# Side-chain edits at the interface of a minibinder and a DUF2958 protein

A tyrosine on a β-strand sits at the centre of the site studied here, on the DUF2958 domain-containing protein from Halarsenatibacter silvermanii. Around it lie nonpolar strand residues, an acidic loop and flanking helices. The binder is a helical minibinder of 81 residues.

Target sequence: MQLLTGEMRERLPTPEEIREEDDPKALAKFFHPTSGWSWYATAFDPEREIFLGLVDGQFLEYGTFSLAELEKASGALGLGVERDRFFDPLPISKLREKLERGEHV

Starting binder: MTPEERVERLMRRVQEKLASASEEEQDEIWKLVRGRPPAESFRELFEPMSPGQRDMVFQANRIRLAKRPEAADELEAILNR

Modelled complex:
Amino acid sequence: MQLLTGEMRERLPTPEEIREEDDPKALAKFFHPTSGWSWYATAFDPEREIFLGLVDGQFLEYGTFSLAELEKASGALGLGVERDRFFDPLPISKLREKLERGEHV
Amino acid sequence: MTPEERVERLMRRVQEKLASASEEEQDEIWKLVRGRPPAESFRELFEPMSPGQRDMVFQANRIRLAKRPEAADELEAILNR
């Protein structure tokens, strides 16, 4: 599965474009089927090829994660990180609250 | 007070300290808050963030720190310098 399509590159703002937003939207979700980790992007920096967003791994973190990291995260069964095609964008503050309560997003 | 409440108080002090901390002190603080040293890309993106996004950085990490009282102790020691 292609994680970052040309459409997504056009749709995702850069971190600079949202730097003044207090509560940007999470616009894309990636997940690793076997580990249970998820990544939620608010922005993508095309020069560094890094995302800005929320990482739900062992703990929650808001920060950066790279496209290369997602592409390398293949499991023992050859399952890599996938993009959730049915993800509904929502404000990052609401996303954090839902994830802390264990709610589905 | 609960561990989460303690960490929330520490996070307010962190935000104040970061405004005046040396780069070395900032690296120590970030390692304790985030569980790892900051990448250059993180520093470059954090610096221009709005207050709301900066707060999200601290809010998202508070639970991890609440479960690690030794890291919270170490963070508090740095803040008391």
């Amino acid at each position: 599965m292609q994680l970052l399509t040309g459409e997504m590159r056009e749709r995702l703002p850069t971190p600079e474009e949202i730097r003044e937003e207090d509560d940007p939207k999470a616009l894309a979700k990636f997940f690793h089927p076997t580990s249970g980790w998820s990544w939620y992007a608010t922005a993508f920096d095309p020069e560094r090829e890094i995302f800005l967003g929320l990482v739900d791994g062992q703990f929650l973190e808001y920060g950066t994660f790279s496209l290369a990291e997602l592409e390398k995260a293949s499991g023992a069964l050859g399952l890599g990180v996938e993009r959730d095609r049915f993800f509904d964008p929502l404000p990052i503050s609401k996303l954090r609250e839902k994830l802390e309560r264990g709610e589905h997003v | 007070m609960t561990p989460e409440e303690r960490v929330e108080r520490l996070m307010r002090r962190v935000q104040e300290k970061l405004a005046s901390a040396s780069e070395e002190e900032q690296d120590e603080i970030w390692k304790l808050v985030r569980g790892r040293p900051p990448a250059e890309s993180f520093r470059e993106l954090f610096e221009p963030m709005s207050p709301g996004q900066r707060d999200m950085v601290f809010q998202a990490n508070r639970i991890r720190l609440a479960k690690r009282p030794e890291a919270a102790d170490e963070l508090e020691a740095i803040l008391n310098r």

All structures and effects are computed, with a structure prediction model's assessment of the interface deciding each outcome and nothing measured in the laboratory. Each step edits the current lead, the best design so far, and is compared with it.

## Charged edges and the acidic loop

Step 1 changes binder Glu44 to Ser and Asn61 to Val. Glu44, in helix 3, forms a salt bridge with target Arg48, while Asn61, in helix 4, grazes target Leu60 and Glu61. The variant ranks far lower and cannot be placed reliably on the target. Losing the charge pair or putting a β-branched valine in a helix could be responsible.

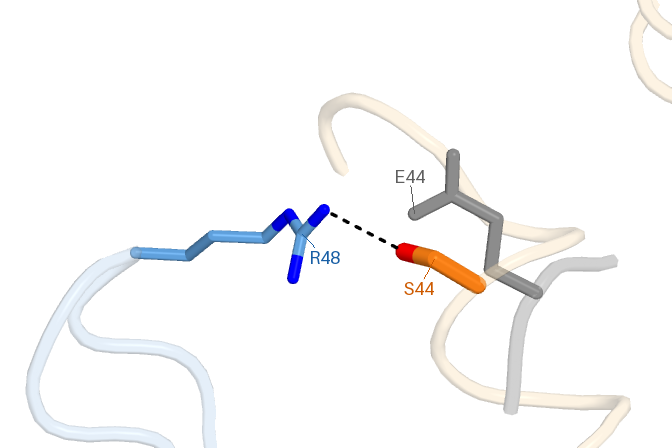
Binder Glu44 to Ser beside target Arg48, with the old side chain in gray, the new one in orange and the target residue in blue. The close-ups each come from a single predicted structure, whose polar contacts are dashed; a bond that most other predictions lack is treated as absent in the text.

Step 2 edits helix 4, taking Arg62 to Met and Arg64 to Leu. Arg62 pairs with target Glu100 near the like-charged Arg96, and Arg64 rests against target Phe59. Predicted binding is much weaker, and the model settles on no dependable arrangement. This edge may need polar side chains, although the two edits cannot be judged separately.

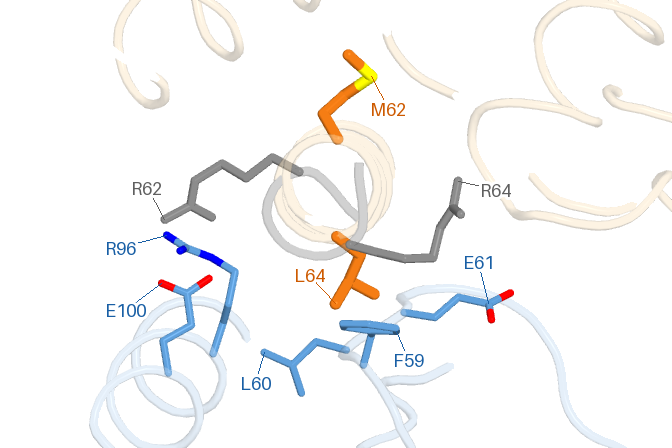
Binder Arg62 to Met and Arg64 to Leu, overlaid on the earlier pose, with target Phe59, Leu60, Glu61, Arg96 and Glu100.

Step 3 changes Met56 to Gln in helix 4, where the methionine lies against target Tyr62, Ile92, Ser93 and Arg96. The design is predicted to bind more tightly and becomes the current lead. Glutamine still touches Tyr62 and Ile92, and adds hydrogen bonds to the target's Asp22 backbone, Asp23 and Arg96. Its amide probably satisfies the polar rim of this partly nonpolar patch.

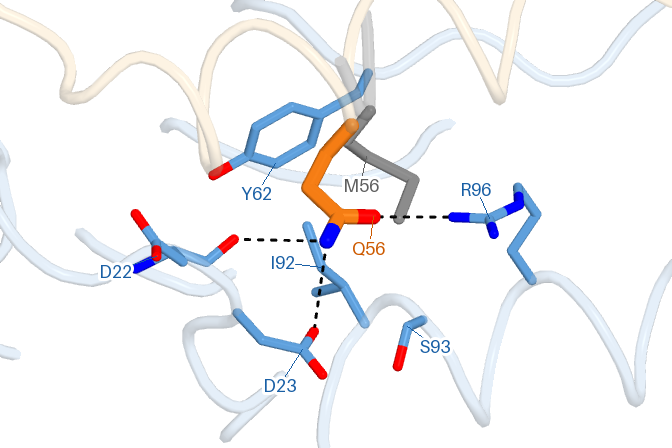
Binder Met56 to Gln among target Asp22, Asp23, Tyr62, Ile92, Ser93 and Arg96.

## Helix 2 and the helix 3 face

Step 4 changes Lys31 to Glu, at a helix 2 position with no persistent target contact. The variant is far inferior by the score. Glutamate makes no steady contact either, so the contacts leave this unexplained; repulsion from the acidic target is one possibility.

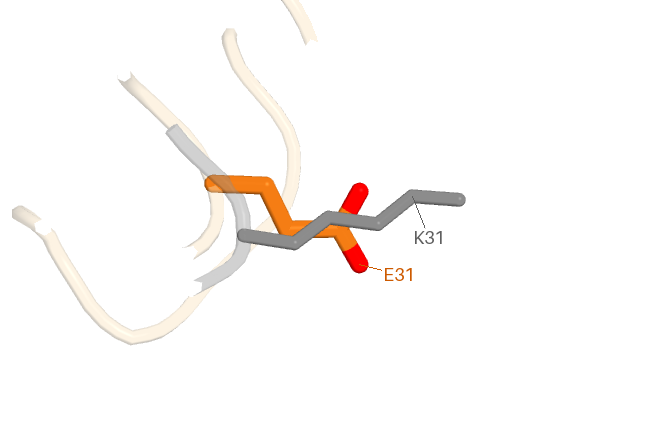
Binder Lys31 to Glu, with no target residue near enough to draw.

Step 5 combines Ser41 to Ile, Pro48 to Ile and Lys67 to Gln. In helix 3, Ser41 brushes target Arg48, Ile50 and Thr64, and Pro48 just reaches target Arg19; Lys67, in helix 4, has no stable partner. The design ranks lower. Ile41 now packs against target Arg48 and Ile50, and Ile48 against target Glu16 and Arg19. However, binder Gln56 loses its hydrogen bonds to target Asp23 and Arg96, which may offset the added packing.

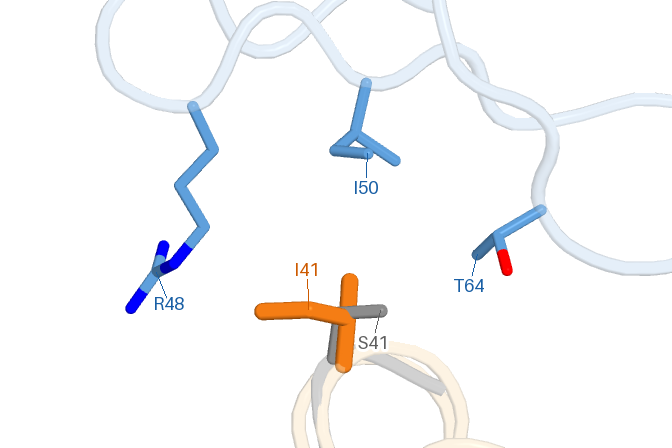
Binder Ser41 to Ile near target Arg48, Ile50 and Thr64.

Step 6 repeats Ser41 to Ile and Pro48 to Ile, this time with Leu45 to Trp. The leucine, also in helix 3, contacts target Pro15 and Ile50. Predicted binding is stronger, and all three edits are carried forward. Trp45 spreads across target Pro15, Asp45, Ile50, Leu52 and Thr64 and hydrogen-bonds to Glu16, while the isoleucines meet target Arg48, Glu16 and Arg19. The broad indole, with its NH donor, plausibly suits this patch. Its contribution is not isolated, because this design also differs from step 5 in keeping Lys67.

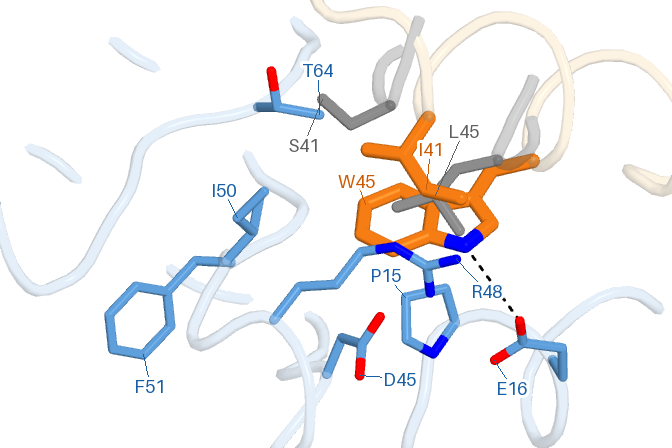
Binder Leu45 to Trp and Ser41 to Ile with target Pro15, Glu16, Asp45, Arg48, Ile50 and Thr64.

## Around the central tyrosine

Step 7 changes Ile48 to Asp, Gln56 to Phe and Arg68 to His. Ile48 touches target Glu16 and Arg19; Gln56 bonds to the target's Asp22 backbone and contacts Tyr62, Ile92 and Ser93; Arg68, in a loop, leans on target Phe59. The variant is predicted to bind much more weakly. Asp48 retains only Arg19, Phe56 packs in place but lacks the backbone bond, and His68 leaves Phe59. Any of these losses could contribute.

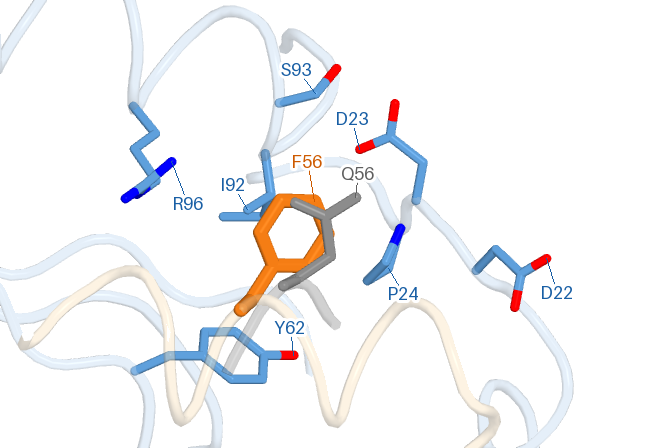
Binder Gln56 to Phe amid target Asp22, Asp23, Tyr62, Ile92 and Ser93.

Step 8 takes Glu44 to Trp, Met49 to Phe and Ala60 to Lys. In the current lead, Glu44 only skims target Arg48, the loop residue Met49 contacts target Leu52, and Ala60 in helix 4 sits against target Glu61 and Tyr62. The design ranks far lower and yields no trustworthy pose. All three side chains grow, so crowding is a reasonable guess.

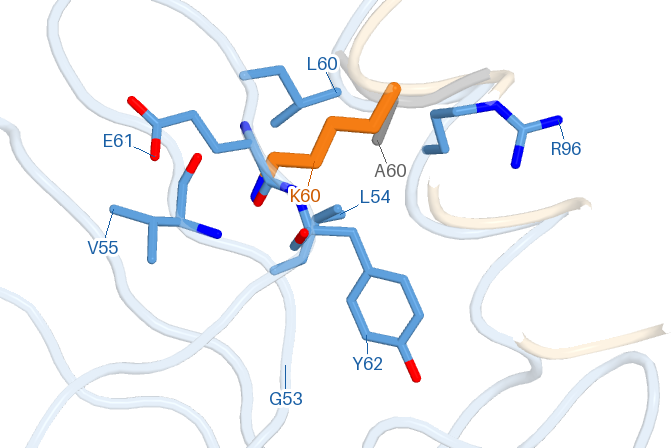
Binder Ala60 to Lys, overlaid on the earlier pose, near target Leu54, Leu60, Glu61, Tyr62 and Arg96.

Step 9 changes Val57 to Ala, where helix 4 meets target Tyr62. Predicted binding is weaker. Alanine still reaches the tyrosine, but binder Ala60 loses its packing there and binder Asn61 its hydrogen bond to that residue's backbone. Valine's bulk may help seat the helix.

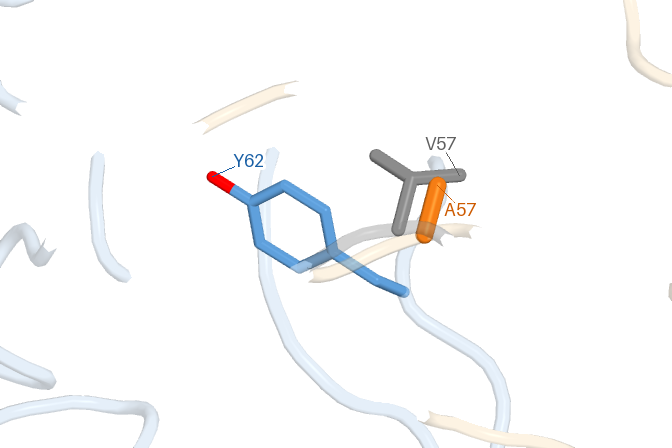
Binder Val57 to Ala beside target Tyr62.

Step 10 pairs Gln56 to Ala with Ile63 to Gly. Gln56 spans target Asp22, Tyr62, Ile92 and Ser93, and Ile63 touches target Glu100. The result is inferior by the score. Ala56 keeps only Tyr62, and Gly63 has no lasting contact. Both the lost interactions and glycine's tendency to loosen helices may matter.

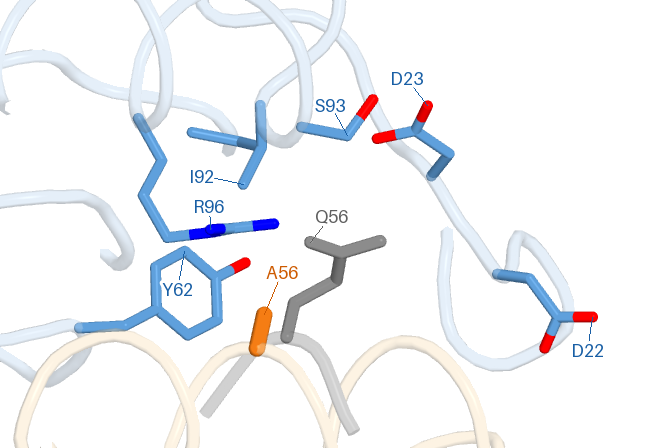
Binder Gln56 to Ala with target Asp22, Tyr62, Ile92 and Ser93.

Step 11 changes Ala60 to Tyr, at the position facing target Glu61 and Tyr62. The design is predicted to bind more weakly. The new ring reaches target Leu54, Leu60, Tyr62, Ile92 and Arg96, hydrogen-bonding to the backbones of the last two. Meanwhile, binder Gln53 and Gln56 lose their bonds to the target's Asp22 backbone. A large residue here seems to gain local contacts by displacing the helix from the acidic loop.

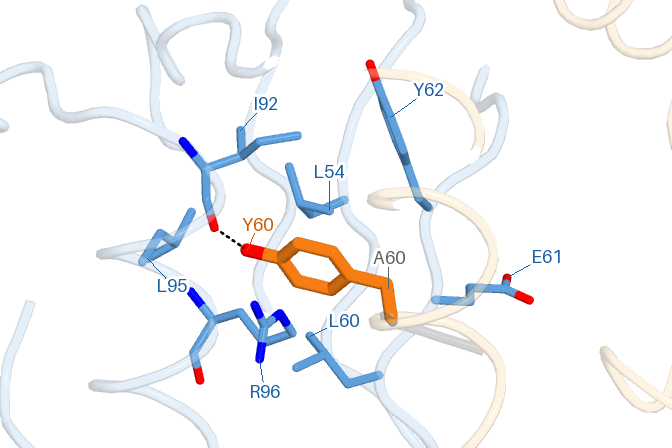
Binder Ala60 to Tyr among target Leu54, Leu60, Tyr62, Ile92 and Arg96.

## The edge at target Phe59 and Leu60

Step 12 changes Arg64 to Asn, replacing a side chain that lies on target Phe59. The variant ranks lower. Asn64 keeps that contact and bonds to the backbone of target Leu60, while binder Asn61 loses its bond to target Tyr62. The shorter side chain may cover the aromatic ring less well.

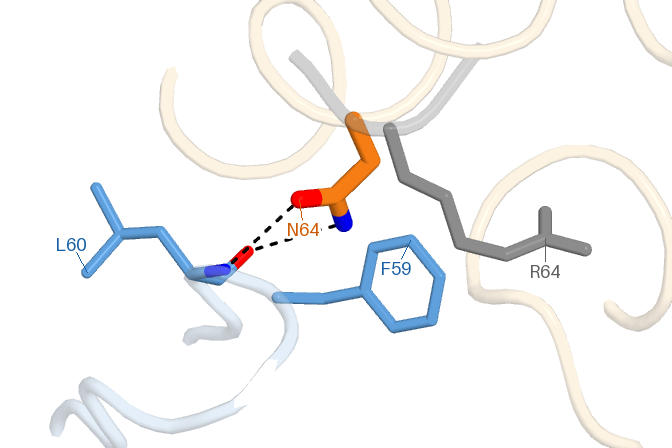
Binder Arg64 to Asn next to target Phe59 and Leu60.

Step 13 edits the same Phe59 contact, taking Arg64 to Gln. Predicted binding is essentially unchanged, and the current lead keeps arginine. Glutamine also rests on Phe59, suggesting that length matters more here than charge. The bond from binder Asn61 disappears again, so its loss alone is unlikely to explain step 12.

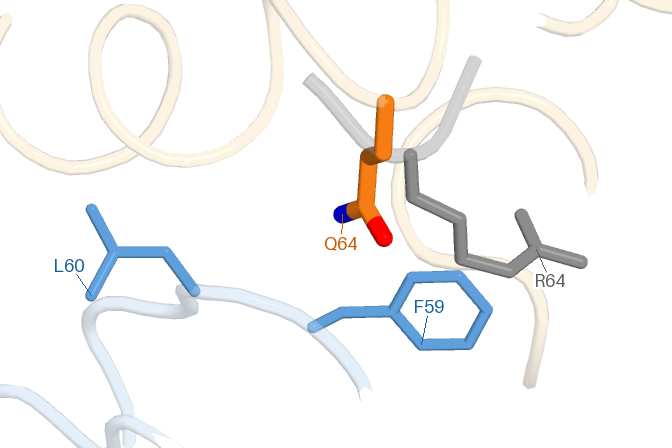
Binder Arg64 to Gln next to target Phe59 and Leu60.

Step 14 changes Arg68 to Trp in the loop after helix 4, where arginine also meets target Phe59. Predicted binding is weaker. Tryptophan finds no steady partner, and binder Gln56 loses its bond to target Asp22. As with histidine earlier, a rigid ring may be unable to reach where the flexible arginine does.

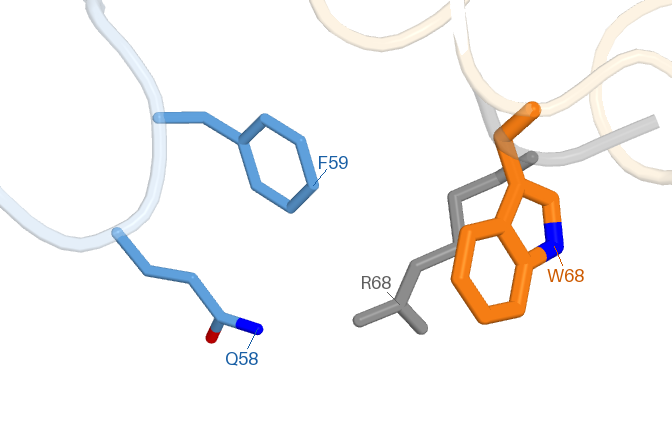
Binder Arg68 to Trp near target Gln58 and Phe59.

Step 15 changes Asn61 to Ser. In the current lead, the asparagine touches target Glu61 and hydrogen-bonds to the Tyr62 backbone. The design is superior by the score and becomes the current lead. Serine merely grazes target Leu60, but binder Arg34 and Gln53 gain packing on target Glu61 and Tyr62, respectively, and binder Glu44 regains its salt bridge. A small polar residue may let its neighbours settle, though the contacts give no clear cause.

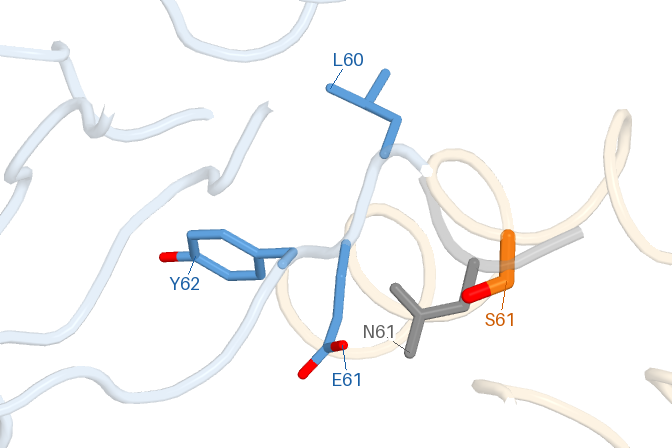
Binder Asn61 to Ser alongside target Leu60, Glu61 and Tyr62.

## Helix 1, helix 2 and the target strand

Step 16 takes Glu8 to Gln and Ser20 to Thr, both in helix 1 and without regular target contact. The variant ranks about the same and is not kept. Neither new residue engages the target, which probably accounts for the lack of effect.

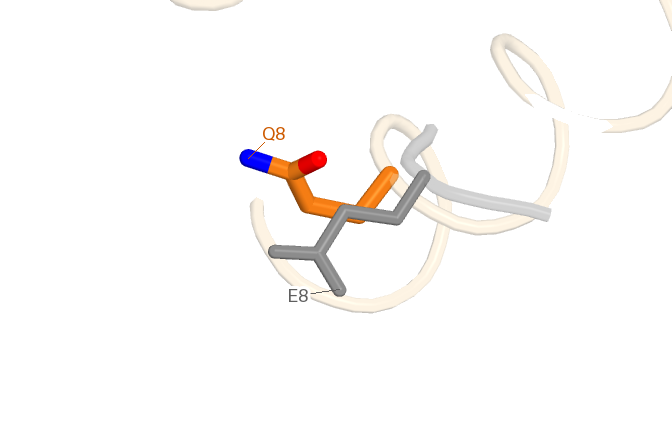
Binder Glu8 to Gln, with no target residue within drawing range.

Step 17 combines Met11 to Leu with Arg34 to Gln. Met11, in helix 1, has no steady target partner, whereas Arg34, in helix 2, packs against target Glu61 and forms a salt bridge with it. The design is predicted to bind more tightly, and both edits are kept. Gln34 hydrogen-bonds to the backbone of target Tyr62, and binder Arg36 and Ala39 gain bonds to target Thr64, although binder Glu44 loses its salt bridge. A closer fit along the strand is the likely reason, but Leu11, still off the interface, could help through the binder's fold.

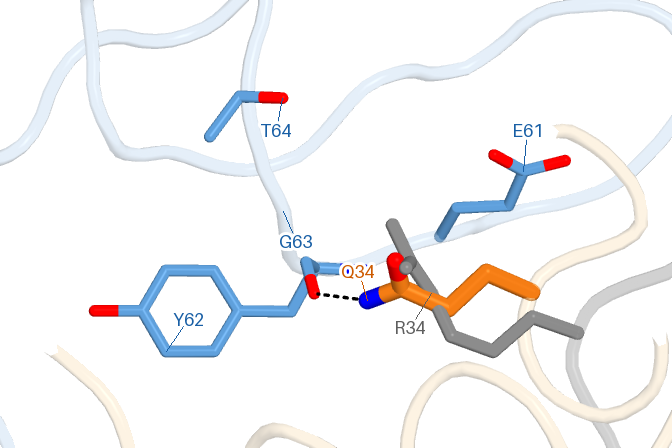
Binder Arg34 to Gln along target Glu61, Tyr62, Gly63 and Thr64.

## The whole interface

The best design is that of step 17, which ranks far higher than the start and has a confidently predicted interface. It carries Met11 to Leu, Arg34 to Gln, Ser41 to Ile, Leu45 to Trp, Pro48 to Ile, Met56 to Gln and Asn61 to Ser.

Final binder: MTPEERVERLLRRVQEKLASASEEEQDEIWKLVQGRPPAEIFREWFEIMSPGQRDQVFQASRIRLAKRPEAADELEAILNR

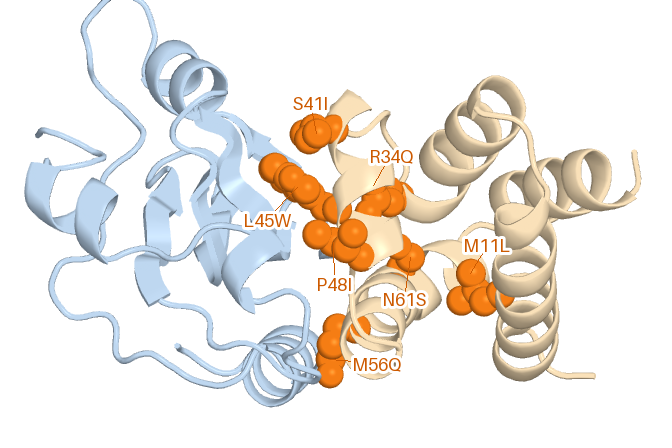
The final complex, with the target in pale blue, the binder in pale orange and side chains that differ from the start as orange spheres.

The predictions favor a binder that surrounds target Tyr62 and hydrogen-bonds to nearby backbone. Binder Ser50, Gly52, Gln53 and Gln56 hold the acidic loop, while Gln34, Arg36 and Ala39 follow the strand. On helix 3, the favored face has a large aromatic residue at position 45, flanked by nonpolar Ile41, Phe42 and Ile48. Along helix 4 and the following loop, the model prefers an amide at 56, valine at 57, small residues at 60 and 61, a long polar side chain at 64 and arginine at 68.

The predictions disfavor bulk at binder position 60, shortening Val57, tryptophan at 68 and glutamate at 31. They also caution against replacing Arg62 and Arg64 together with nonpolar residues, and against extra packing that costs the hydrogen bonds to target Asp22.